A phenylalanine on a helix is the landmark of this site on a bacterial putative Se/S carrier protein-like domain-containing protein. Histidine, isoleucine and arginine lie nearby, along with several glutamates. The binder is a nanobody, numbered sequentially along its chain rather than by an antibody scheme. Every structure and outcome here comes from computer prediction, and real binding may differ.

Target: MRYIATFYSHFGAIRFKNEAHSSVTSIELMPVPRNLSSSCGTCARFEAPDDYTYQCDESGEVEQVVRETDNGFEQIYSST

Starting binder: QVQLQESGGGLVQAGGSLRLSCAASGTTARVLADGWYRQAPGKQREWVAGIFSDGSTYYADFVKGRFTISRDNAKNTVFLQMNSLKPEDTAVYYCNRAIRLDGLYLSPWGKGTQVTVSS

Modelled complex:
């Protein structure tokens, strides 16, 4: 399954990529897609198992995590 | 208001070293991370190195062990030690800080310092 994480700042993207769990693969930092709301213009696109869940860390830098679907995005985590 | 001021840039021969400093002043806020970025003429600004509140450090691939980011919390200052400099490192270097203040995320920039590496 393909996922996208968005961040409040570029630092969140850098940390996410460097500290990804072993179940997360194919991480790419890229511009945020037009149809996805984000505070920071950089997001992380990655592969993970279908049952992947995101656990918020103490920094709070991850704004949301969405699963890519045929019809767009399904939000699986939001910081708000 | 948080203000960032870079210093330590200048002209240096290839293979030389420089130490950049970023002095932060203003309101006390929760600091999440500090970083160095650079922008060469006609190019987009690119990330160089970062240091997070827990002390973790990360570097862009092109650094290849030549630069070291560090922080002195007592002086509220972030450093970038730049060794084995190459002409392609020529750029304006900026510091950036990620902070959380009253529930808001802010990421102010410094004004930049020029680094010029001659062959």
């Amino acid at each position: 399954m393909r996922y996208i994480a968005t961040f409040y700042s570029h630092f969140g993207a850098i940390r996410f990529k460097n500290e990804a769990h072993s179940s997360v693969t194919s991480i790419e930092l890229m511009p945020v897609p037009r149809n996805l709301s984000s505070s920071c213009g950089t997001c992380a696109r990655f592969e993970a198992p279908d049952d992947y869940t995101y656990q918020c860390d103490e920094s709070g830098e991850v704004e949301q995590v969405v699963r890519e679907t045929d019809n767009g995005f399904e939000q699986i985590y939001s910081s708000t | 208001q948080v203000q960032l001021q870079e210093s330590g840039g200048g002209l240096v021969q290839a293979g030389g070293s420089l130490r950049l400093s970023c002095a932060a002043s203003g309101t006390t806020a929760r600091v999440l991370a500090d970083g160095w970025y650079r922008q060469a003429p006609g190019k987009q600004r690119e990330w160089v190195a970062g240091i997070f509140s827990d002390g973790s450090t990360y570097y862009a691939d092109f650094v290849k062990g030549r630069f070291t980011i560090s922080r002195d919390n007592a002086k509220n200052t972030v450093f970038l030690q730049m060794n084995s400099l190459k002409p392609e490192d020529t750029a304006v270097y900026y510091c950036n800080r990620a902070i959380r203040l009253d529930g808001l995320y802010l990421s102010p920039w410094g004004k930049g310092t020029q680094v010029t590496v001659s062959s």

At the start, the binder's Ala33, Phe52, Asn96 and Ala98 surround that phenylalanine, the target's Phe11, while framework residues Tyr37 and Trp47 meet the target's His10. Each mutant makes one replacement in the binder and is compared with the incumbent, the best design so far.

## Mutant 1: Tyr105His

Q: What does Tyr105His in CDR3 do to binding strength?

A: Predicted strength increases, and this mutant becomes the incumbent. Tyrosine rests against the target's Tyr8 and hydrogen-bonds to the backbone of Gly60. Histidine keeps the Tyr8 contact without that bond, while the binder's Leu32 gains contact with the target's Glu61. The smaller ring may let the neighbouring loops settle better.

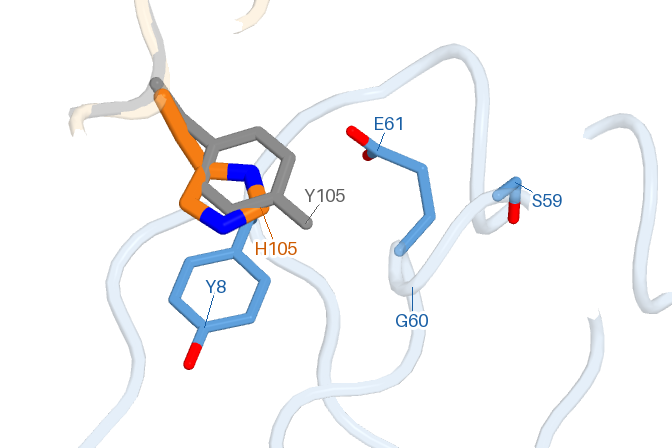
Tyr105His near the target's Tyr8, Ser59, Gly60 and Glu61, with the old side chain gray, the new one orange and target residues blue. The close-ups each come from a single predicted structure, whose polar contacts are dashed; the description keeps to bonds found in a majority of the models.

## Mutant 2: Arg100Lys

Q: Does Arg100Lys in CDR3 make the association less stable?

A: No, modelled stability is about the same, and the incumbent stays. Arginine hydrogen-bonds to the backbone of the target's Ser59, whereas lysine keeps the positive charge but finds no lasting partner. That bond seems to contribute little.

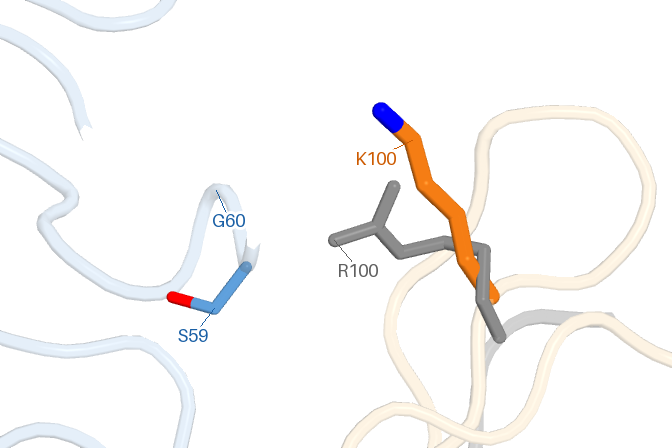
Arg100Lys beside the target's Ser59 and Gly60.

## Mutant 3: Arg100Tyr

Q: Should Arg100Tyr be avoided?

A: Not necessarily; it is predicted to be neutral, though it is not carried forward. Tyrosine gives up both the charge and the bond to the target's Ser59, with no stable contact in return. Neither feature appears necessary here.

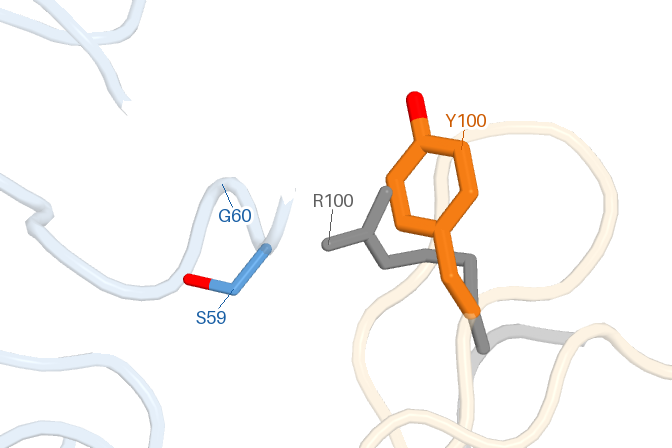
Arg100Tyr with the target's Ser59 and Gly60.

## Mutant 4: Phe52Ser

Q: How does Phe52Ser in CDR2 affect binding strength?

A: Predicted strength falls sharply. The binder's phenylalanine lies against the target's Phe11 and Arg15, and with serine there is no reliable placement of the binder. A small hydroxyl side chain probably cannot replace the broad surface that a ring offers those residues.

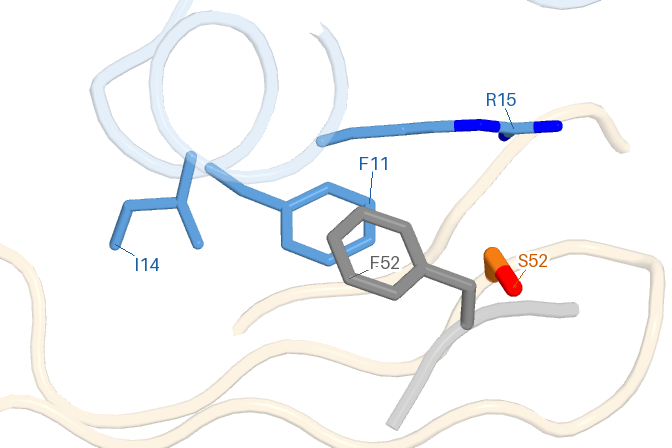
Phe52Ser among the target's Phe11, Ile14 and Arg15.

## Mutant 5: Asp54Asn

Q: Does Asp54Asn in CDR2 destabilize the complex?

A: No, the modelled complex becomes more stable, and this mutant is the new incumbent. Aspartate forms a salt bridge with the target's Arg15 but sits near the negative Glu19. Asparagine still touches Arg15 and hydrogen-bonds to Glu19, so trading repulsion for a bond may outweigh the lost bridge. The binder also gains contacts from Leu32 to the target's Ser59 and from Phe52 to Ile14, plus a hydrogen bond from Ser53 to Glu58.

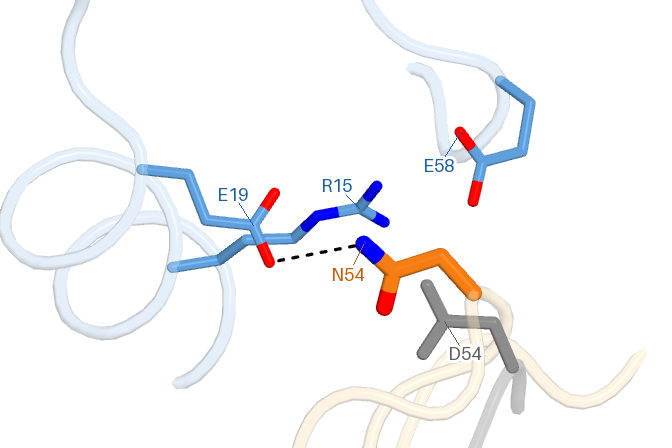
Asp54Asn with the target's Arg15, Glu19 and Glu58.

## Mutant 6: Arg97Glu

Q: Is Arg97Glu in CDR3 a replacement to avoid?

A: Yes, expected binding drops steeply. Arginine only grazes the target's Phe11, yet the glutamate mutant has no dependable binding arrangement. So small a contact does not explain the loss; the charge reversal might disturb CDR3 itself.

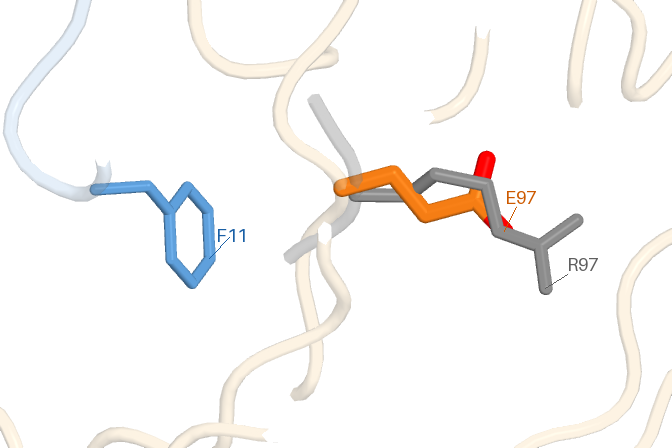
Arg97Glu near the target's Phe11, with the mutant laid onto the incumbent's pose.

## Mutant 7: His105Tyr

Q: What is the impact of His105Tyr, which restores the starting residue?

A: Predicted binding becomes far weaker. Histidine contacts the target's Tyr8, while the tyrosine mutant cannot be placed with confidence. The starting binder does dock with tyrosine here, so its effect may depend on position 54, now asparagine. The contacts do not show why.

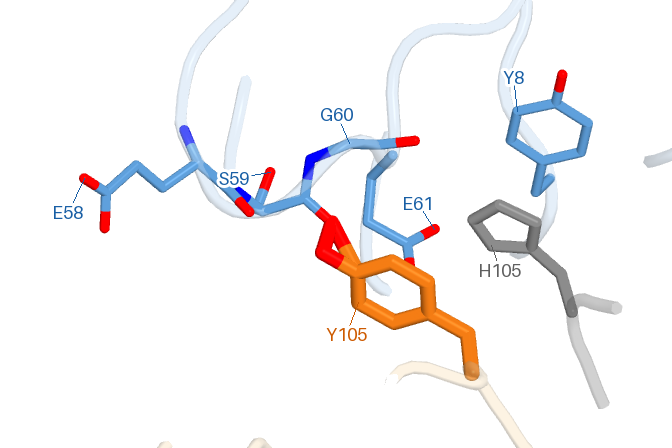
His105Tyr beside the target's Tyr8 and the Glu58 to Glu61 loop.

## Mutant 8: Tyr58Pro

Q: Does Tyr58Pro in CDR2 make the association less stable?

A: Yes, much less stable in the model. Tyrosine lies along the target's Asn18 and Glu19 and hydrogen-bonds to the latter. Proline touches only Asn18, and the binder's Ser56 also loses its bond to Glu19. Proline lacks tyrosine's reach and hydroxyl, and may strain the backbone too.

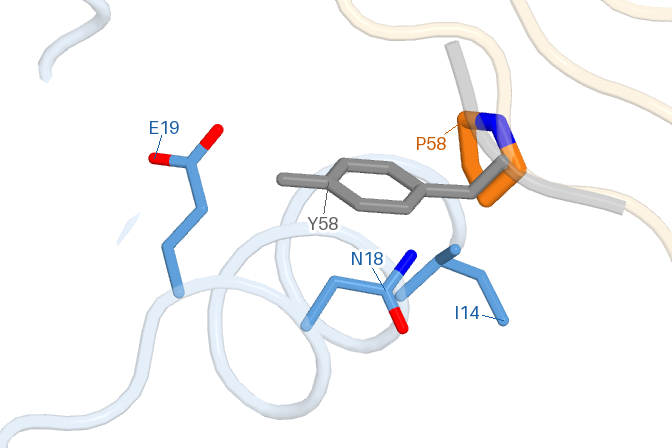
Tyr58Pro facing the target's Ile14, Asn18 and Glu19.

## Mutant 9: Asn96Tyr

Q: Should Asn96Tyr in CDR3 be avoided?

A: Yes, predicted binding drops heavily. Asparagine fits against the target's Phe11, and with tyrosine no trustworthy complex emerges. Pairing aromatic rings can be favorable, but there is probably too little room for another here.

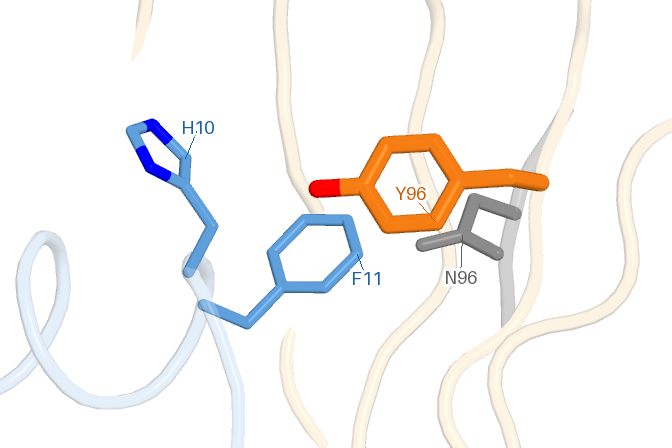
Asn96Tyr next to the target's His10 and Phe11.

## Mutant 10: Ala98Val

Q: How does binding strength respond to Ala98Val in CDR3?

A: It is predicted to decrease greatly. Alanine touches the target's Phe11, and valine adds Ser9. The binder's Trp47 reaches Phe11, its Tyr58 reaches Ile14, and its His105 bonds to the Gly60 backbone. However, the hydrogen bonds from the binder's Tyr37 to His10 and Ser53 to Glu58 disappear. The branched side chain seems to nudge the interface into a poorer fit despite the added contacts.

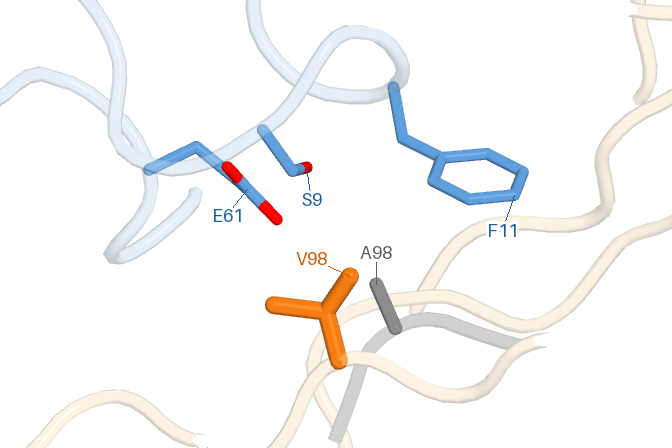
Ala98Val with the target's Ser9, Phe11 and Glu61.

## Mutant 11: Tyr58Phe

Q: Does Tyr58Phe loosen the association?

A: Yes, computed stability is far lower. Phenylalanine keeps the target's Asn18 and gains Ile14, but loses Glu19. The binder's His105 gains contact and a backbone bond with Gly60, while its Ser53, Asn54 and Ser56 lose their links to Glu58, Arg15 and Glu19, respectively. Only a hydroxyl is removed, which suggests that its bond to Glu19 helps hold CDR2 in place.

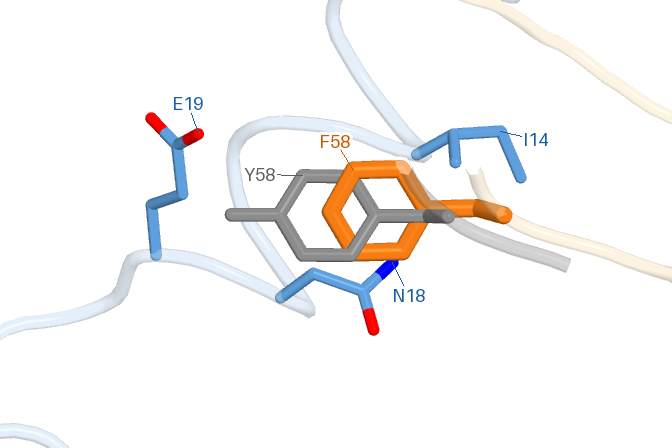
Tyr58Phe beside the target's Ile14, Asn18 and Glu19.

## Mutant 12: Asn54Met

Q: Should a designer avoid Asn54Met?

A: Yes, modelled binding drops a long way. Methionine keeps neither of asparagine's target partners, Arg15 and Glu19. The binder's Leu32 also leaves Ser59, and its Ser53 and Ser56 lose their hydrogen bonds to Glu58 and Glu19. Being uncharged is apparently not enough: this position seems to suit a compact, polar hydrogen-bond donor.

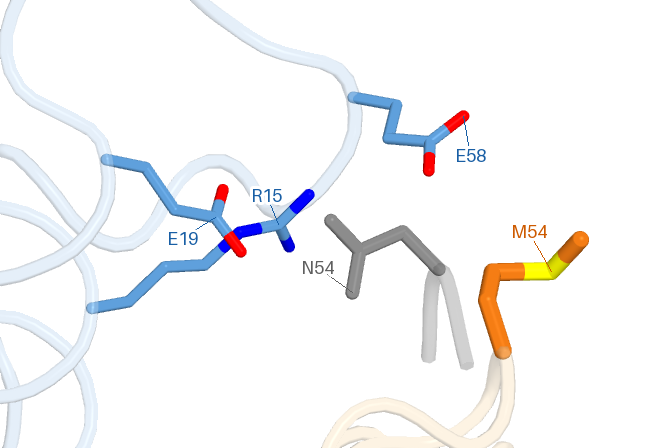
Asn54Met near the target's Arg15, Glu19 and Glu58.

## Mutant 13: Tyr58Asn

Q: What does Tyr58Asn do to binding strength?

A: Predicted strength falls markedly. Tyrosine's contacts with the target's Asn18 and Glu19 give way to an uncertain placement of the whole binder. Asparagine can donate hydrogen bonds but is probably too short. Together with proline and phenylalanine, it suggests that both ring and hydroxyl matter.

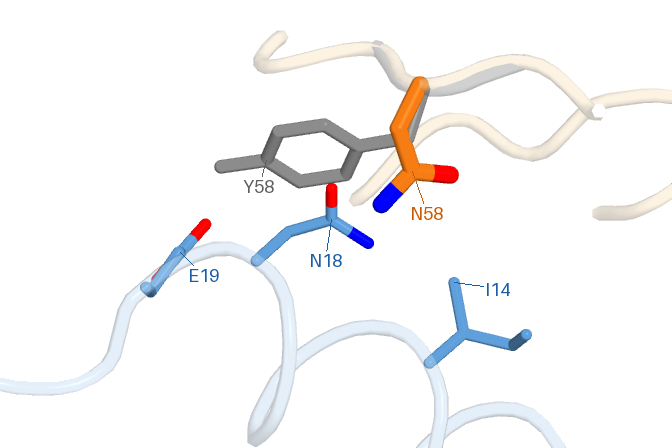
Tyr58Asn by the target's Ile14, Asn18 and Glu19, with the mutant laid onto the incumbent's pose.

## Mutant 14: Ser107Asp

Q: Does Ser107Asp in CDR3 make the complex less stable?

A: Yes, predicted stability declines. Serine and aspartate both only brush the target's Ser9, so the contacts offer no explanation. Added negative charge may be unwelcome at a site with several glutamates.

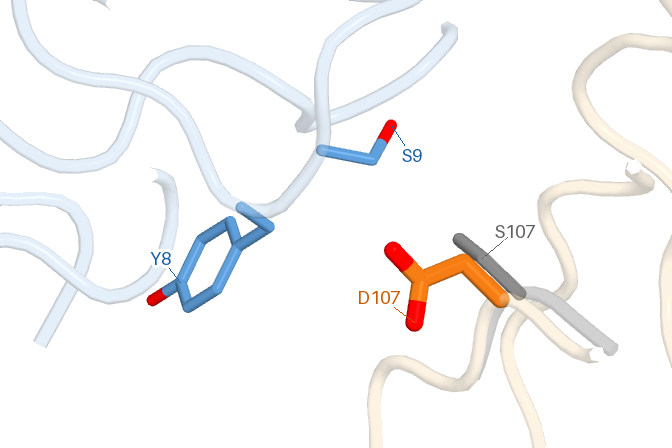
Ser107Asp near the target's Tyr8 and Ser9.

## Mutant 15: Ser56Asp

Q: Is Ser56Asp in CDR2 best avoided?

A: Yes, expected binding drops severely. Serine hydrogen-bonds to the target's Glu19, whereas aspartate puts a like charge beside it. The binder's Leu32, Tyr37 and Ser53 also lose their links to Ser59, Phe11 and Glu58, respectively. Repulsion plausibly unsettles the wider interface, echoing the case of aspartate at position 54.

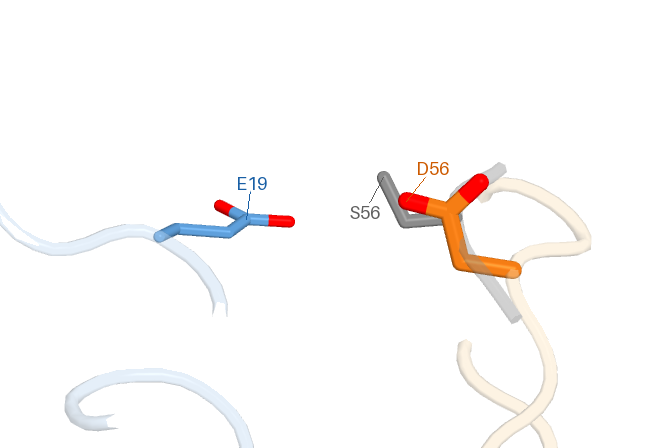
Ser56Asp beside the target's Glu19.

## Mutant 16: His105Arg

Q: What is the impact of His105Arg on binding strength?

A: Predicted strength decreases sharply, and the binder adopts a different pose. Histidine's contact with the target's Tyr8 is gone. Arginine instead lies against Glu19 and forms salt bridges with it and Asp57, close to the like-charged Arg15. These bridges belong to another arrangement and apparently do not make up for the one abandoned.

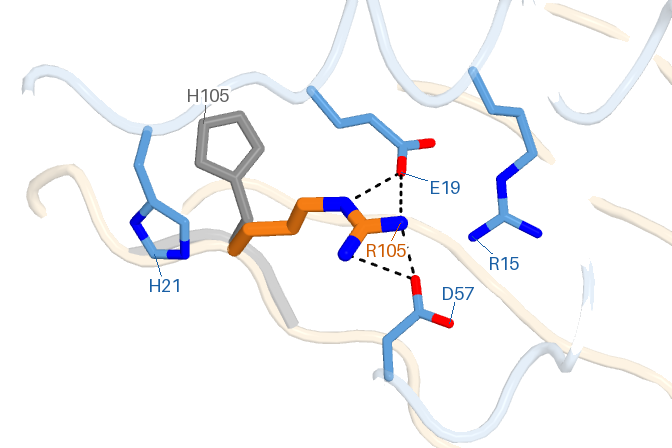
His105Arg with the target's Arg15, Glu19, His21 and Asp57, the old binder laid onto the new pose.

## Mutant 17: Gly35Ser

Q: Does Gly35Ser in CDR1 destabilize the association?

A: Yes, greatly, according to the model. Glycine makes only glancing contact with the target's Phe11, yet serine leaves the binder without a convincing placement. Having no side chain may be what leaves room for the target's ring.

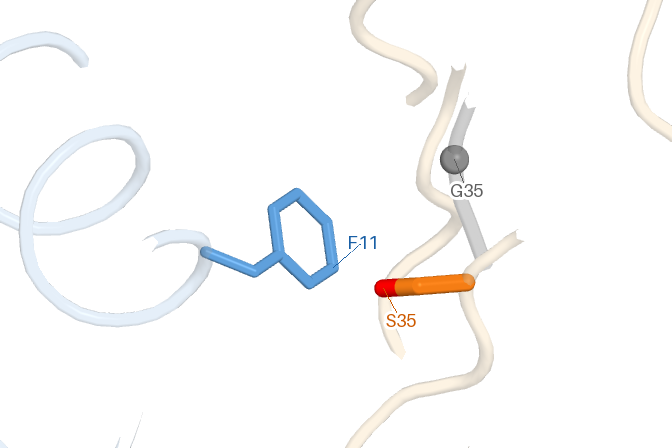
Gly35Ser next to the target's Phe11.

## Mutant 18: Ser56Arg

Q: Should Ser56Arg be avoided?

A: No, it boosts predicted binding, and this mutant becomes the incumbent. Serine's hydrogen bond to the target's Glu19 is lost, and arginine only skims that residue, so direct contacts do not explain the gain. A positive charge near the glutamate may help at a distance, which would fit the opposite result with aspartate.

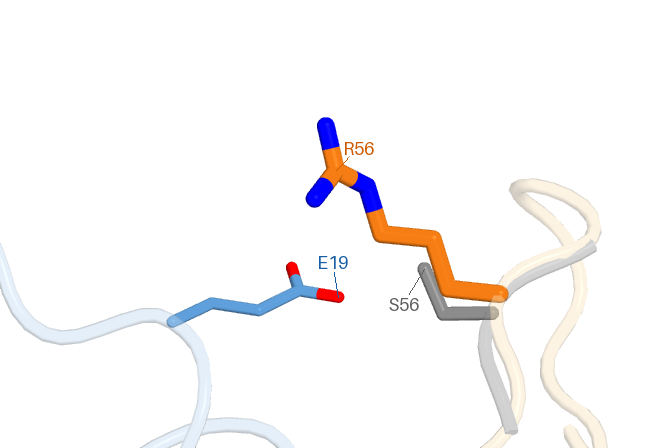
Ser56Arg beside the target's Glu19.

## What this target wants

The best design carries Tyr105His, Asp54Asn and Ser56Arg. It is predicted to bind far better than the start, with moderate confidence in its interface.

Final binder: QVQLQESGGGLVQAGGSLRLSCAASGTTARVLADGWYRQAPGKQREWVAGIFSNGRTYYADFVKGRFTISRDNAKNTVFLQMNSLKPEDTAVYYCNRAIRLDGLHLSPWGKGTQVTVSS

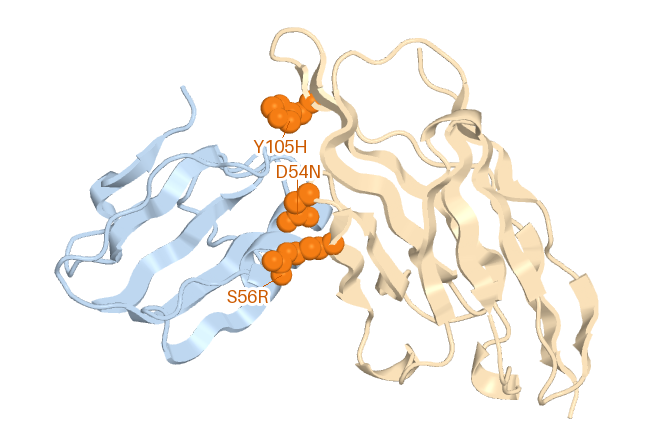
The whole final complex, with the target pale blue, the binder pale orange and side chains that differ from the start as orange spheres.

The predictions favor a close fit around the target's Phe11. On the binder, that means an aromatic Phe52, which also meets Ile14 and Arg15, and little bulk at Gly35, Asn96 and Ala98. The binder's Tyr37 and Trp47 cover His10, its Ala33 touches Phe11 and its Arg30 bonds to the Glu58 backbone, though these positions are untested.

Around the target's Glu19, the predictions favor hydrogen-bond donors and positive charge: Tyr58 with both ring and hydroxyl, the neutral amide of Asn54, and Arg56. Against the target's Tyr8, they prefer histidine at binder position 105 to tyrosine or arginine, while position 100 tolerates both replacements tried.

The predictions disfavor crowding Phe11, shrinking the binder's Phe52 or Tyr58, methionine at 54, and acidic side chains at binder positions 54, 56, 97 and 107. An extra contact or salt bridge is no guarantee of better predicted binding when the rest of the interface shifts.